Mutating a minibinder against a bacterial DUF4143 domain-containing protein

Target sequence: FVGGMPKAVSEFREGGNDYALARAVQNDLLNQYDKDFSQYPKKDEIERIRLAFDSIPAHLGRENHRFVFGRIAKGARSRDYEIAIQWIVDSGLATRIYRVDKLSSPLKFYRDLAAFKLFLPDVGLLGAAMGVRPDEVLLSNKGFEEFKGALTEQYVCQQLVAAGNAPFYWSADKGGKAEVGFVVAKEGKVVPLEVKAEENLRAKSLRVIYEKTGLHGVRTSMSDYREQDWMTNVLLWAIGAYFATSE

Starting binder sequence: MKSVKFFKEAIKTFKENNDSESDLYILLFALLLLLDEASEEEKKEMIKEFLEVYEEYEKRKKQ

Predicted structure:
Amino acid sequence: FVGGMPKAVSEFREGGNDYALARAVQNDLLNQYDKDFSQYPKKDEIERIRLAFDSIPAHLGRENHRFVFGRIAKGARSRDYEIAIQWIVDSGLATRIYRVDKLSSPLKFYRDLAAFKLFLPDVGLLGAAMGVRPDEVLLSNKGFEEFKGALTEQYVCQQLVAAGNAPFYWSADKGGKAEVGFVVAKEGKVVPLEVKAEENLRAKSLRVIYEKTGLHGVRTSMSDYREQDWMTNVLLWAIGAYFATSE
Amino acid sequence: MKSVKFFKEAIKTFKENNDSESDLYILLFALLLLLDEASEEEKKEMIKEFLEVYEEYEKRKKQ
């Protein structure tokens, strides 16, 4: 692709993926963007892009990863940042995962356009961007689990996308608390996918979904591969291969 | 144990490639996941090895 986007992405990968370097690569992409369209003012849009991108780690560090515009900046509204977010996604600096309100094929028809998550390109970048010291993470009881959870979900998202998938997530309608981290189409079927960073976590949402819909879910964890009537467990490191497409 | 062997290979790869801050955090991520399955002896060994890598990384970054 012409216009500097593939070059800037390549420099990002070659530069070792530091968050500060990611900011520099982002700036290079924005400069190329501004250069290509220099005939009208873009300074406000460039700043919105920077603010939206910088907010992604904070969203992923929370229990609920749904993107909330108010976390970008005080008073931020969706209409102010919609273009900025699209640019970030189109440039490959983030992956947008929409909520679906129904677990039916084709999933794209059931997107809730008002609710989505943004993920970074890789788990190492997220770890660096969250800004915690590795020694402090290893000593923290609570921060350890939240940090691990965020990185695990990021890892799964990037592996699914790299394997050729367009994942969504699902959450219950108003009043319900059930959520499934990802929903993927595989071999013509809708597959709810639950991400467990901890070996002993139960797949409660997958059981409920199976009882209501008959859909066979997947849990990914550090436990070995196992099939049951209502769920298959796939080792975390194998999740990309499990969902690999023939494309 | 398999976890310690796996983690030592990840450390070796990290050291051989003069790796970035992002790669350091990938190594940390792998460690955090392996700790759930590890015995107390395995945990101590893996954490010790990681912290040695982290300290060496921090020295190079400051130079």

All structures and outcomes here are computed predictions, and none is a laboratory measurement.

Trial 1. The starting design, the first incumbent, receives F29V/A30I in helix 2. Binder F29 lies against target V123, L151, T152 and Y155, while A30 grazes target W237. The calculation strongly disfavors the pair. The binder shifts, V29 keeps only target L151 and T152, and I30 brushes M222. Valine is probably too small for this largely nonpolar patch, although neither mutation is tested alone.

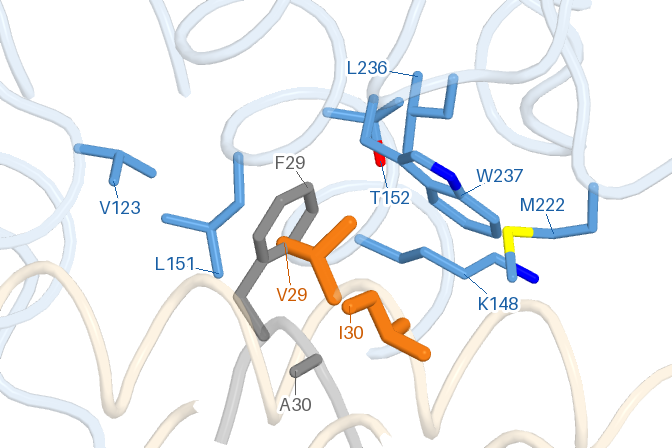
F29V/A30I near target V123, L151, T152 and M222, with old side chains gray, new ones orange and target residues blue. Only one of the repeated predictions is pictured each time, with dashes for its possible hydrogen bonds; the text goes by what most predictions agree on, which may be fewer bonds.

Trial 2. S20T/D36A changes a loop serine that skims target N17 and a helix 2 aspartate that forms a salt bridge with target K148. The calculation is indifferent, and the incumbent stays. T20 lightly meets target G15 through D18, and A36 has no lasting partner. The salt bridge seems dispensable here.

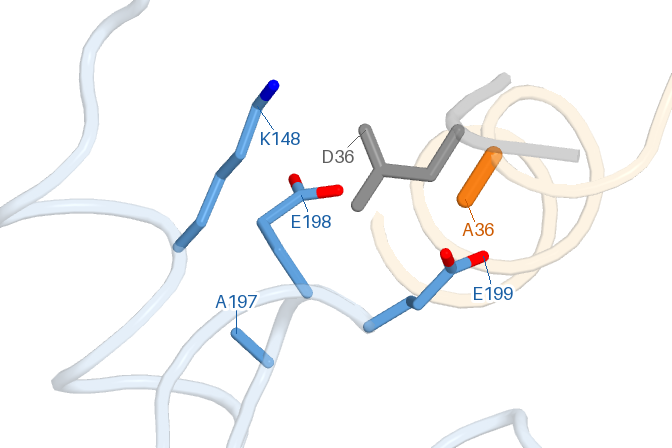
D36A with target K148, A197, E198 and E199.

Trial 3. In Y25L/E37D, the tyrosine being replaced covers target G124, G127, A128, P134 and F147 and hydrogen-bonds to the V132 backbone. Binder E37 rests on target M222. This variant is heavily disfavored, and no reliable binding arrangement emerges. Leucine lacks both the flat ring and the hydroxyl, making position 25 a plausible cause.

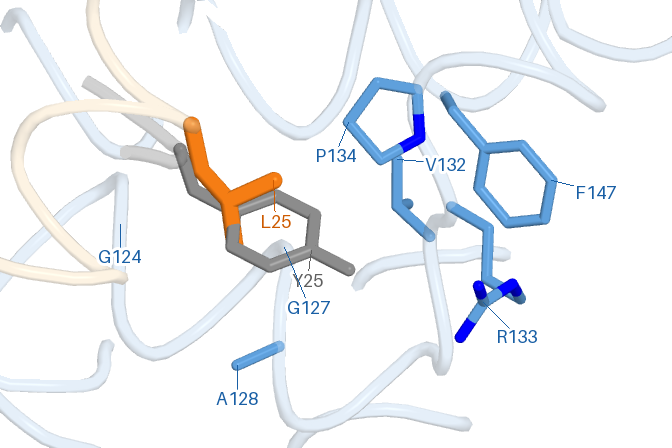
Y25L with target G124, G127, A128, V132 and P134.

Trial 4. Y25T/L34F replaces the same tyrosine, along with a helix 2 leucine that just reaches target M222. Again the result is strongly disfavored, and the binder's placement is uncertain. Threonine has a hydroxyl but is probably too short to stand in for tyrosine. The added bulk of F34 may also contribute.

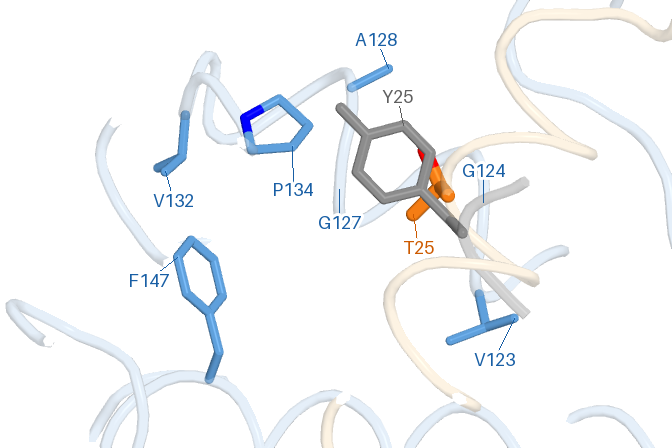
Y25T with target G124, G127, V132 and P134.

Trial 5. L24E/L35S makes two helix 2 leucines polar. Binder L24 has no regular target partner, and L35 leans on target F144. The calculation disfavors the change. E24 remains away from the target, S35 only grazes F144, and binder L32 and L51 lose target V137 and L138, respectively. Less nonpolar cover along this edge could explain the decline.

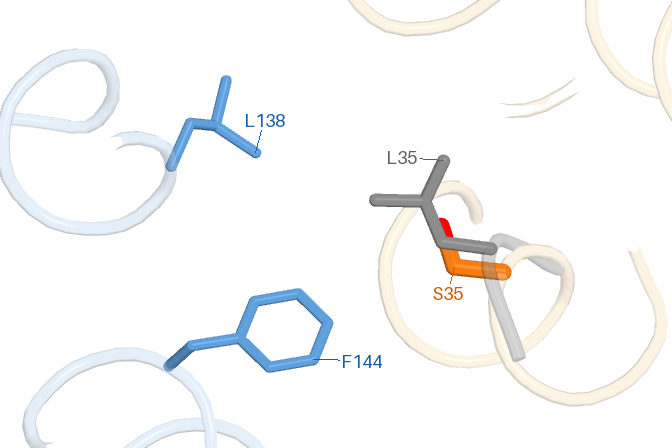
L35S with target L138 and F144.

Trial 6. I47V/F50H alters helix 3, where I47 brushes target L138 and F50 lies against target P134 and L138. The pair is disfavored. Both new residues meet L138, but H50 no longer reaches P134, and binder Y25 loses target F147. The smaller, more polar histidine ring may suit this hydrophobic surface less well.

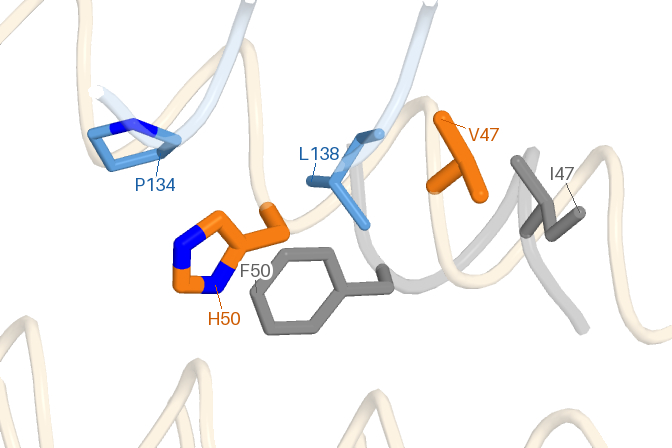
I47V/F50H with target P134 and L138.

Trial 7. S22V/I26T acts on the early part of helix 2. Binder S22 touches target N17 and G124 and hydrogen-bonds to the L125 backbone, while I26 sits against G124. The calculation favors this variant, which becomes the incumbent. V22 gives up the hydrogen bond but nestles against target D18, Y19, G124 and L125, and T26 skims D122 through G124. Broader packing by valine may outweigh the lost bond, though the credit belongs to the pair.

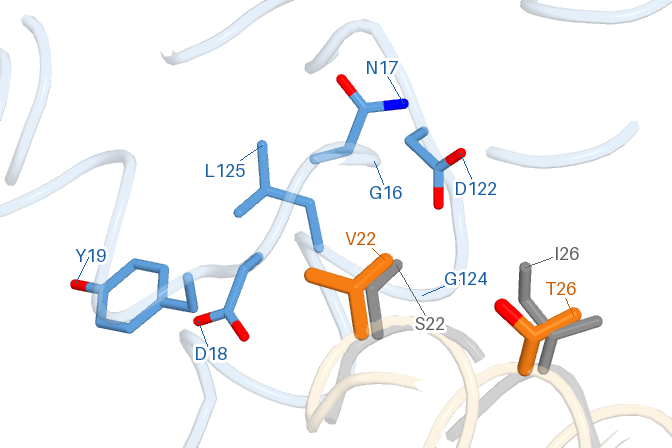
S22V/I26T with target D18, Y19, G124 and L125.

Trial 8. T26H/I47W enlarges the threonine near target D122 through G124 and the isoleucine now resting on target L138. The calculation shows no clear preference, so neither mutation is kept. The binder docks differently, with H26 against target V137 and F144 and hydrogen-bonded to S140 and E145, and W47 against W237. This outcome therefore says little about how either residue fits the original site.

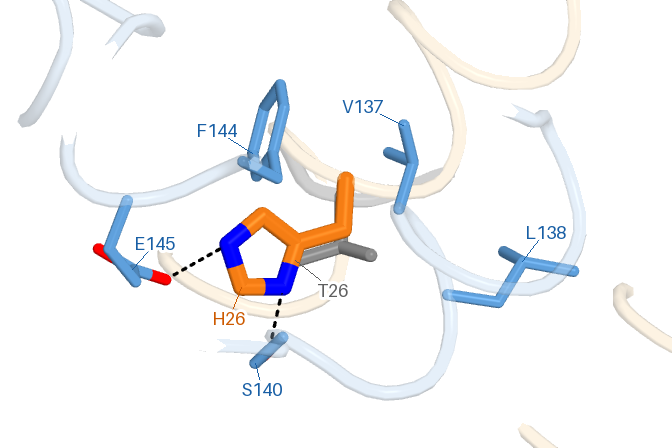
T26H with target V137, S140, F144 and E145, the old binder superimposed on the new pose.

Trial 9. E21K/E37D reverses a charge beside target A128 and shortens a glutamate that now only grazes target M222. The outcome is essentially unchanged, and the incumbent stands. K21 meets target D18 and A128, so approaching an opposite charge brings no evident gain. D37 still skims M222, and its apparent tolerance points toward Y25L as the problem in trial 3.

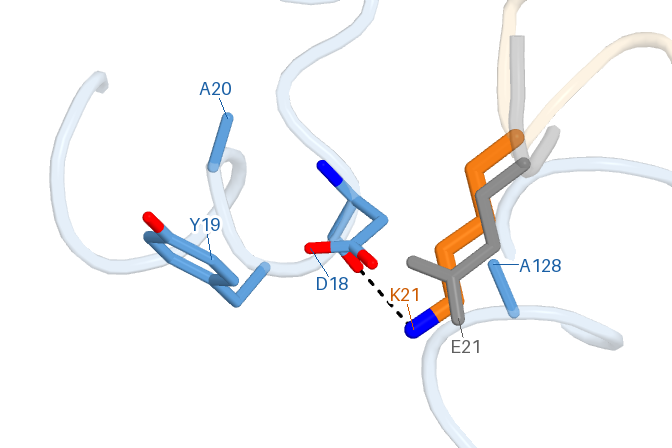
E21K with target D18, Y19 and A128.

Trial 10. F29I/L32S changes the middle of helix 2. Binder F29 contacts target V123, L151, T152, Y155 and W237, and L32 contacts V137, F147 and K148. The variant is sharply disfavored, with no dependable model of the complex. Losing an aromatic ring and a neighboring leucine together probably removes too much hydrophobic surface.

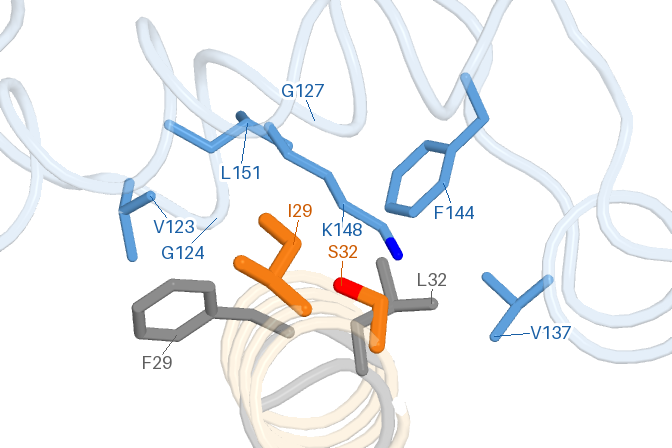
F29I/L32S with target V123, V137, K148 and L151.

Trial 11. S20R/Y25I replaces the loop serine near target D18 and the tyrosine spanning target G124, G127, A128 and P134. The calculation disfavors it by a wide margin. R20 merely brushes target G16. I25 keeps the glycines and alanine but loses P134 and the hydrogen bond to the V132 backbone, suggesting that tyrosine's reach and hydroxyl matter.

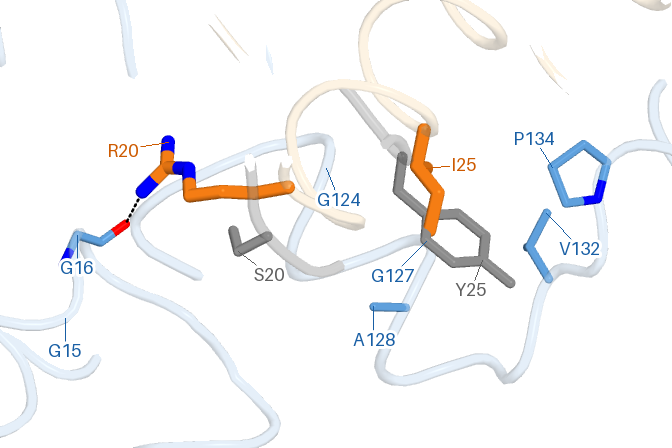
S20R/Y25I with target G16, G124, V132 and P134.

Trial 12. F29M/I47T exchanges the phenylalanine in the patch around target L151 and the isoleucine on target L138. This combination is strongly disfavored. The binder moves, M29 retains the patch except for target V123, and T47 hardly reaches L138. A flexible methionine may seat the helix less well than a rigid ring, though threonine could share the responsibility.

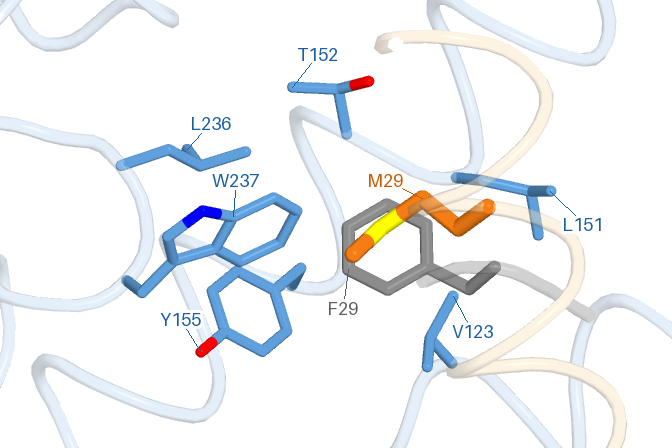
F29M with target V123, L151, Y155 and W237.

Trial 13. Y25K/Y54L replaces two tyrosines: Y25, bonded to the target V132 backbone, and Y54 of helix 3, which lies on target P134 and D135. The calculation heavily disfavors the pair and cannot place the binder with confidence. Both rings flanking P134 are gone, and lysine likely brings charge to a mostly nonpolar surface.

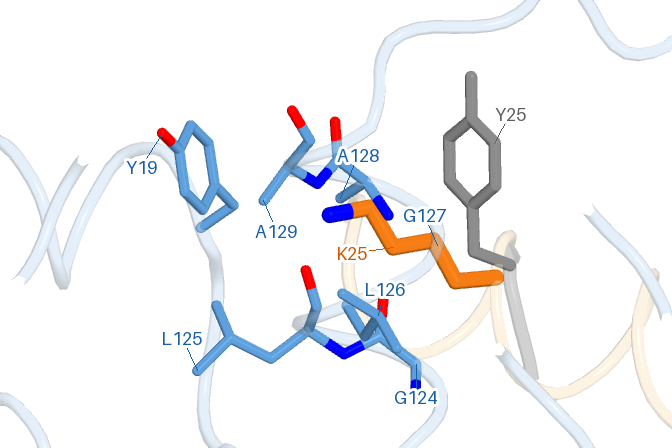
Y25K with target G124, G127 and A128, the variant superimposed on the earlier design's pose.

Trial 14. A30I/L33E changes an alanine that grazes target W237 and a leucine set among target K148, M222, L236 and W237. The variant is favored and becomes the incumbent. In a shifted pose, E33 still lies against M222, L236 and W237, while adding a hydrogen bond to target T152 and a salt bridge to K196. Binder D36 switches from K148 to K196, and I30 only skims W237. Glutamate probably suits this mixed site because its methylenes can pack while its carboxylate finds polar partners, but it is not tested alone.

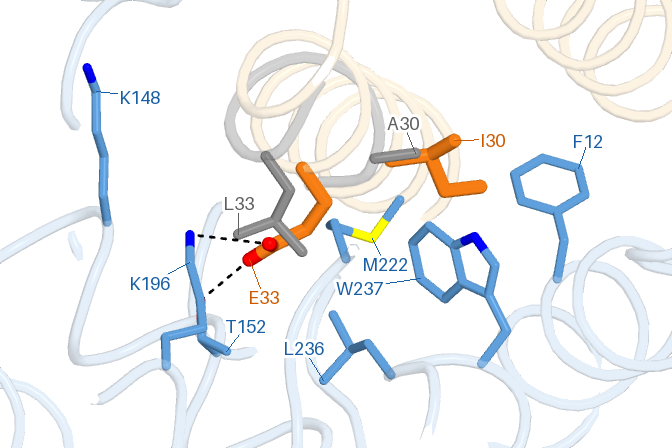
A30I/L33E with target T152, K196, M222 and W237.

Trial 15. F14Y/E37V alters a helix 1 phenylalanine with no consistent target contact and the glutamate against target M222. The calculation strongly disfavors these mutations. The binder repositions, with Y14 grazing target L138 and V37 meeting target A22, and binder D36 leaves M222. The contacts do not reveal which mutation drives the move.

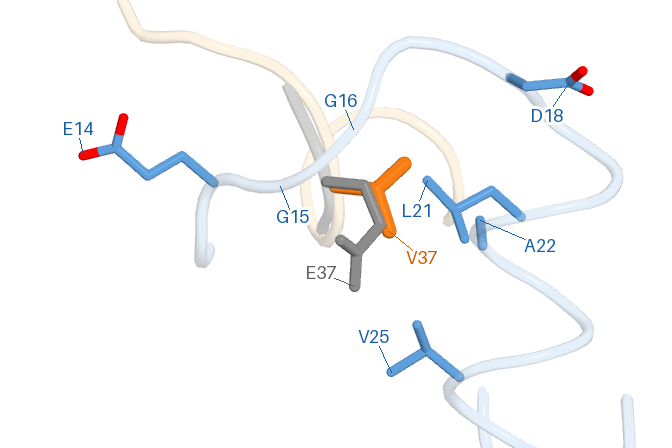
E37V with target D18, L21 and A22, the old binder superimposed on the new pose.

Trial 16. E33I/L34N replaces the glutamate bonded to target T152 and K196 and the leucine at the edge of target M222. The result is disfavored. As the pose shifts, I33 lies against target K148, M222 and W237 without either polar bond, N34 makes only glancing contacts, and binder D36 returns to K148. This supports the inference that position 33 benefits from a carboxylate.

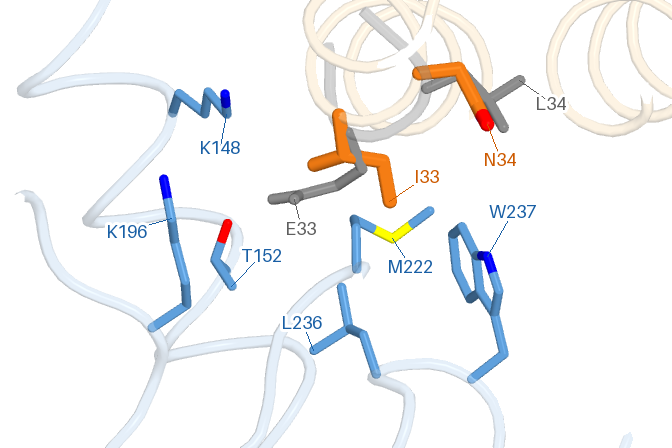
E33I/L34N with target K148, T152, K196 and M222.

Trial 17. F29M/L32G revisits the phenylalanine near target L151 and the leucine against target V137 and K148. The calculation disfavors this variant greatly. The binder shifts, M29 loses target T152, and G32 scarcely reaches F144 and K148. Glycine removes packing and tends to destabilize helices, which may compound the loss of the ring.

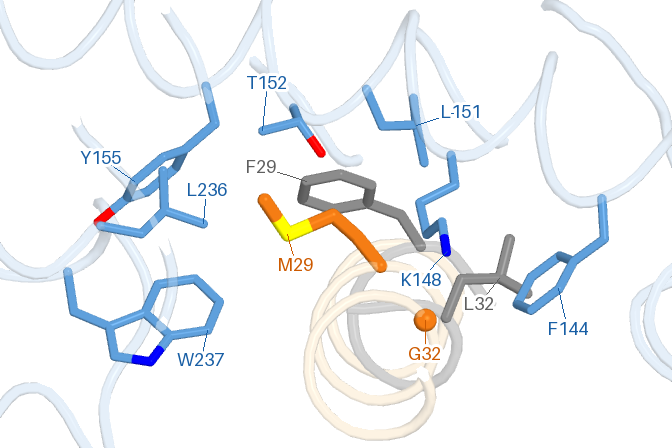
F29M/L32G with target F144, K148, L151 and T152.

Trial 18. F14K/E21Y replaces the helix 1 phenylalanine, still clear of the target, and the glutamate beside target A128. The pair is disfavored. In the displaced binder, K14 finds no steady partner and Y21 meets target F12, while binder D36 and L51 lose target M222 and L139. Both variants at position 14 move the binder, so F14 might support its fold, although the contacts cannot establish this.

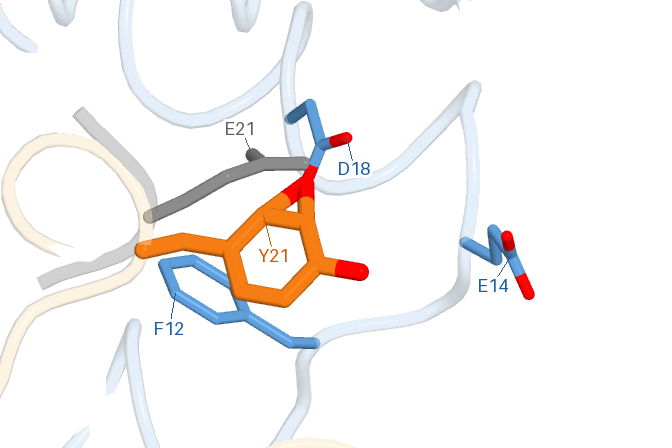
E21Y with target F12, E14 and D18, the old binder superimposed on the new pose.

The best design overall comes from trial 14 and carries S22V/I26T/A30I/L33E. The calculation strongly favors it over the start, and its predicted interface is confident.

Final binder sequence: MKSVKFFKEAIKTFKENNDSEVDLYTLLFILLELLDEASEEEKKEMIKEFLEVYEEYEKRKKQ

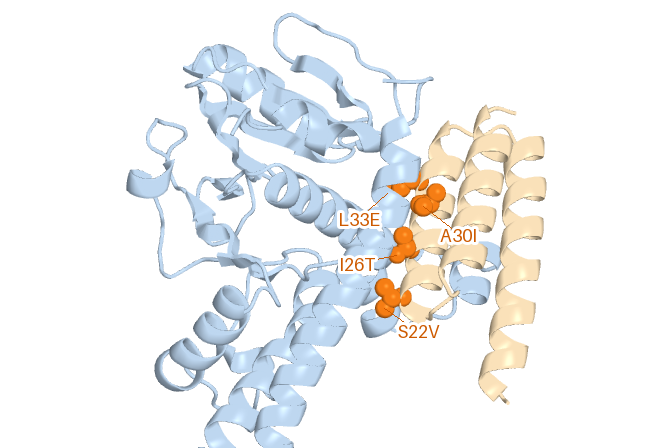
The final complex, with the target pale blue, the binder pale orange and side chains that differ from the start as orange spheres.

For this target, the predictions favor an interface carried by binder helix 2 and anchored by two aromatic residues. Tyrosine at 25 covers target G124, G127, A128 and P134 and bonds to the V132 backbone. Phenylalanine at 29 fills the patch formed by target V123, L151, T152, Y155 and W237. Every variant replacing either ring is strongly disfavored, although each also carries a second mutation.

Around these anchors, the favored binder has valine at 22 against target G124 and L125, accompanied by threonine at 26. Leucines at 28, 31 and 32, together with I47, F50, L51 and Y54 of helix 3, cover the target's largely hydrophobic stretch from P134 to L139. Glutamate at 33, introduced with I30, engages target T152 and K196. The predictions argue against nonaromatic residues at 25 or 29, small or polar residues at 32 or 35, histidine at 50, and a purely hydrophobic side chain at 33.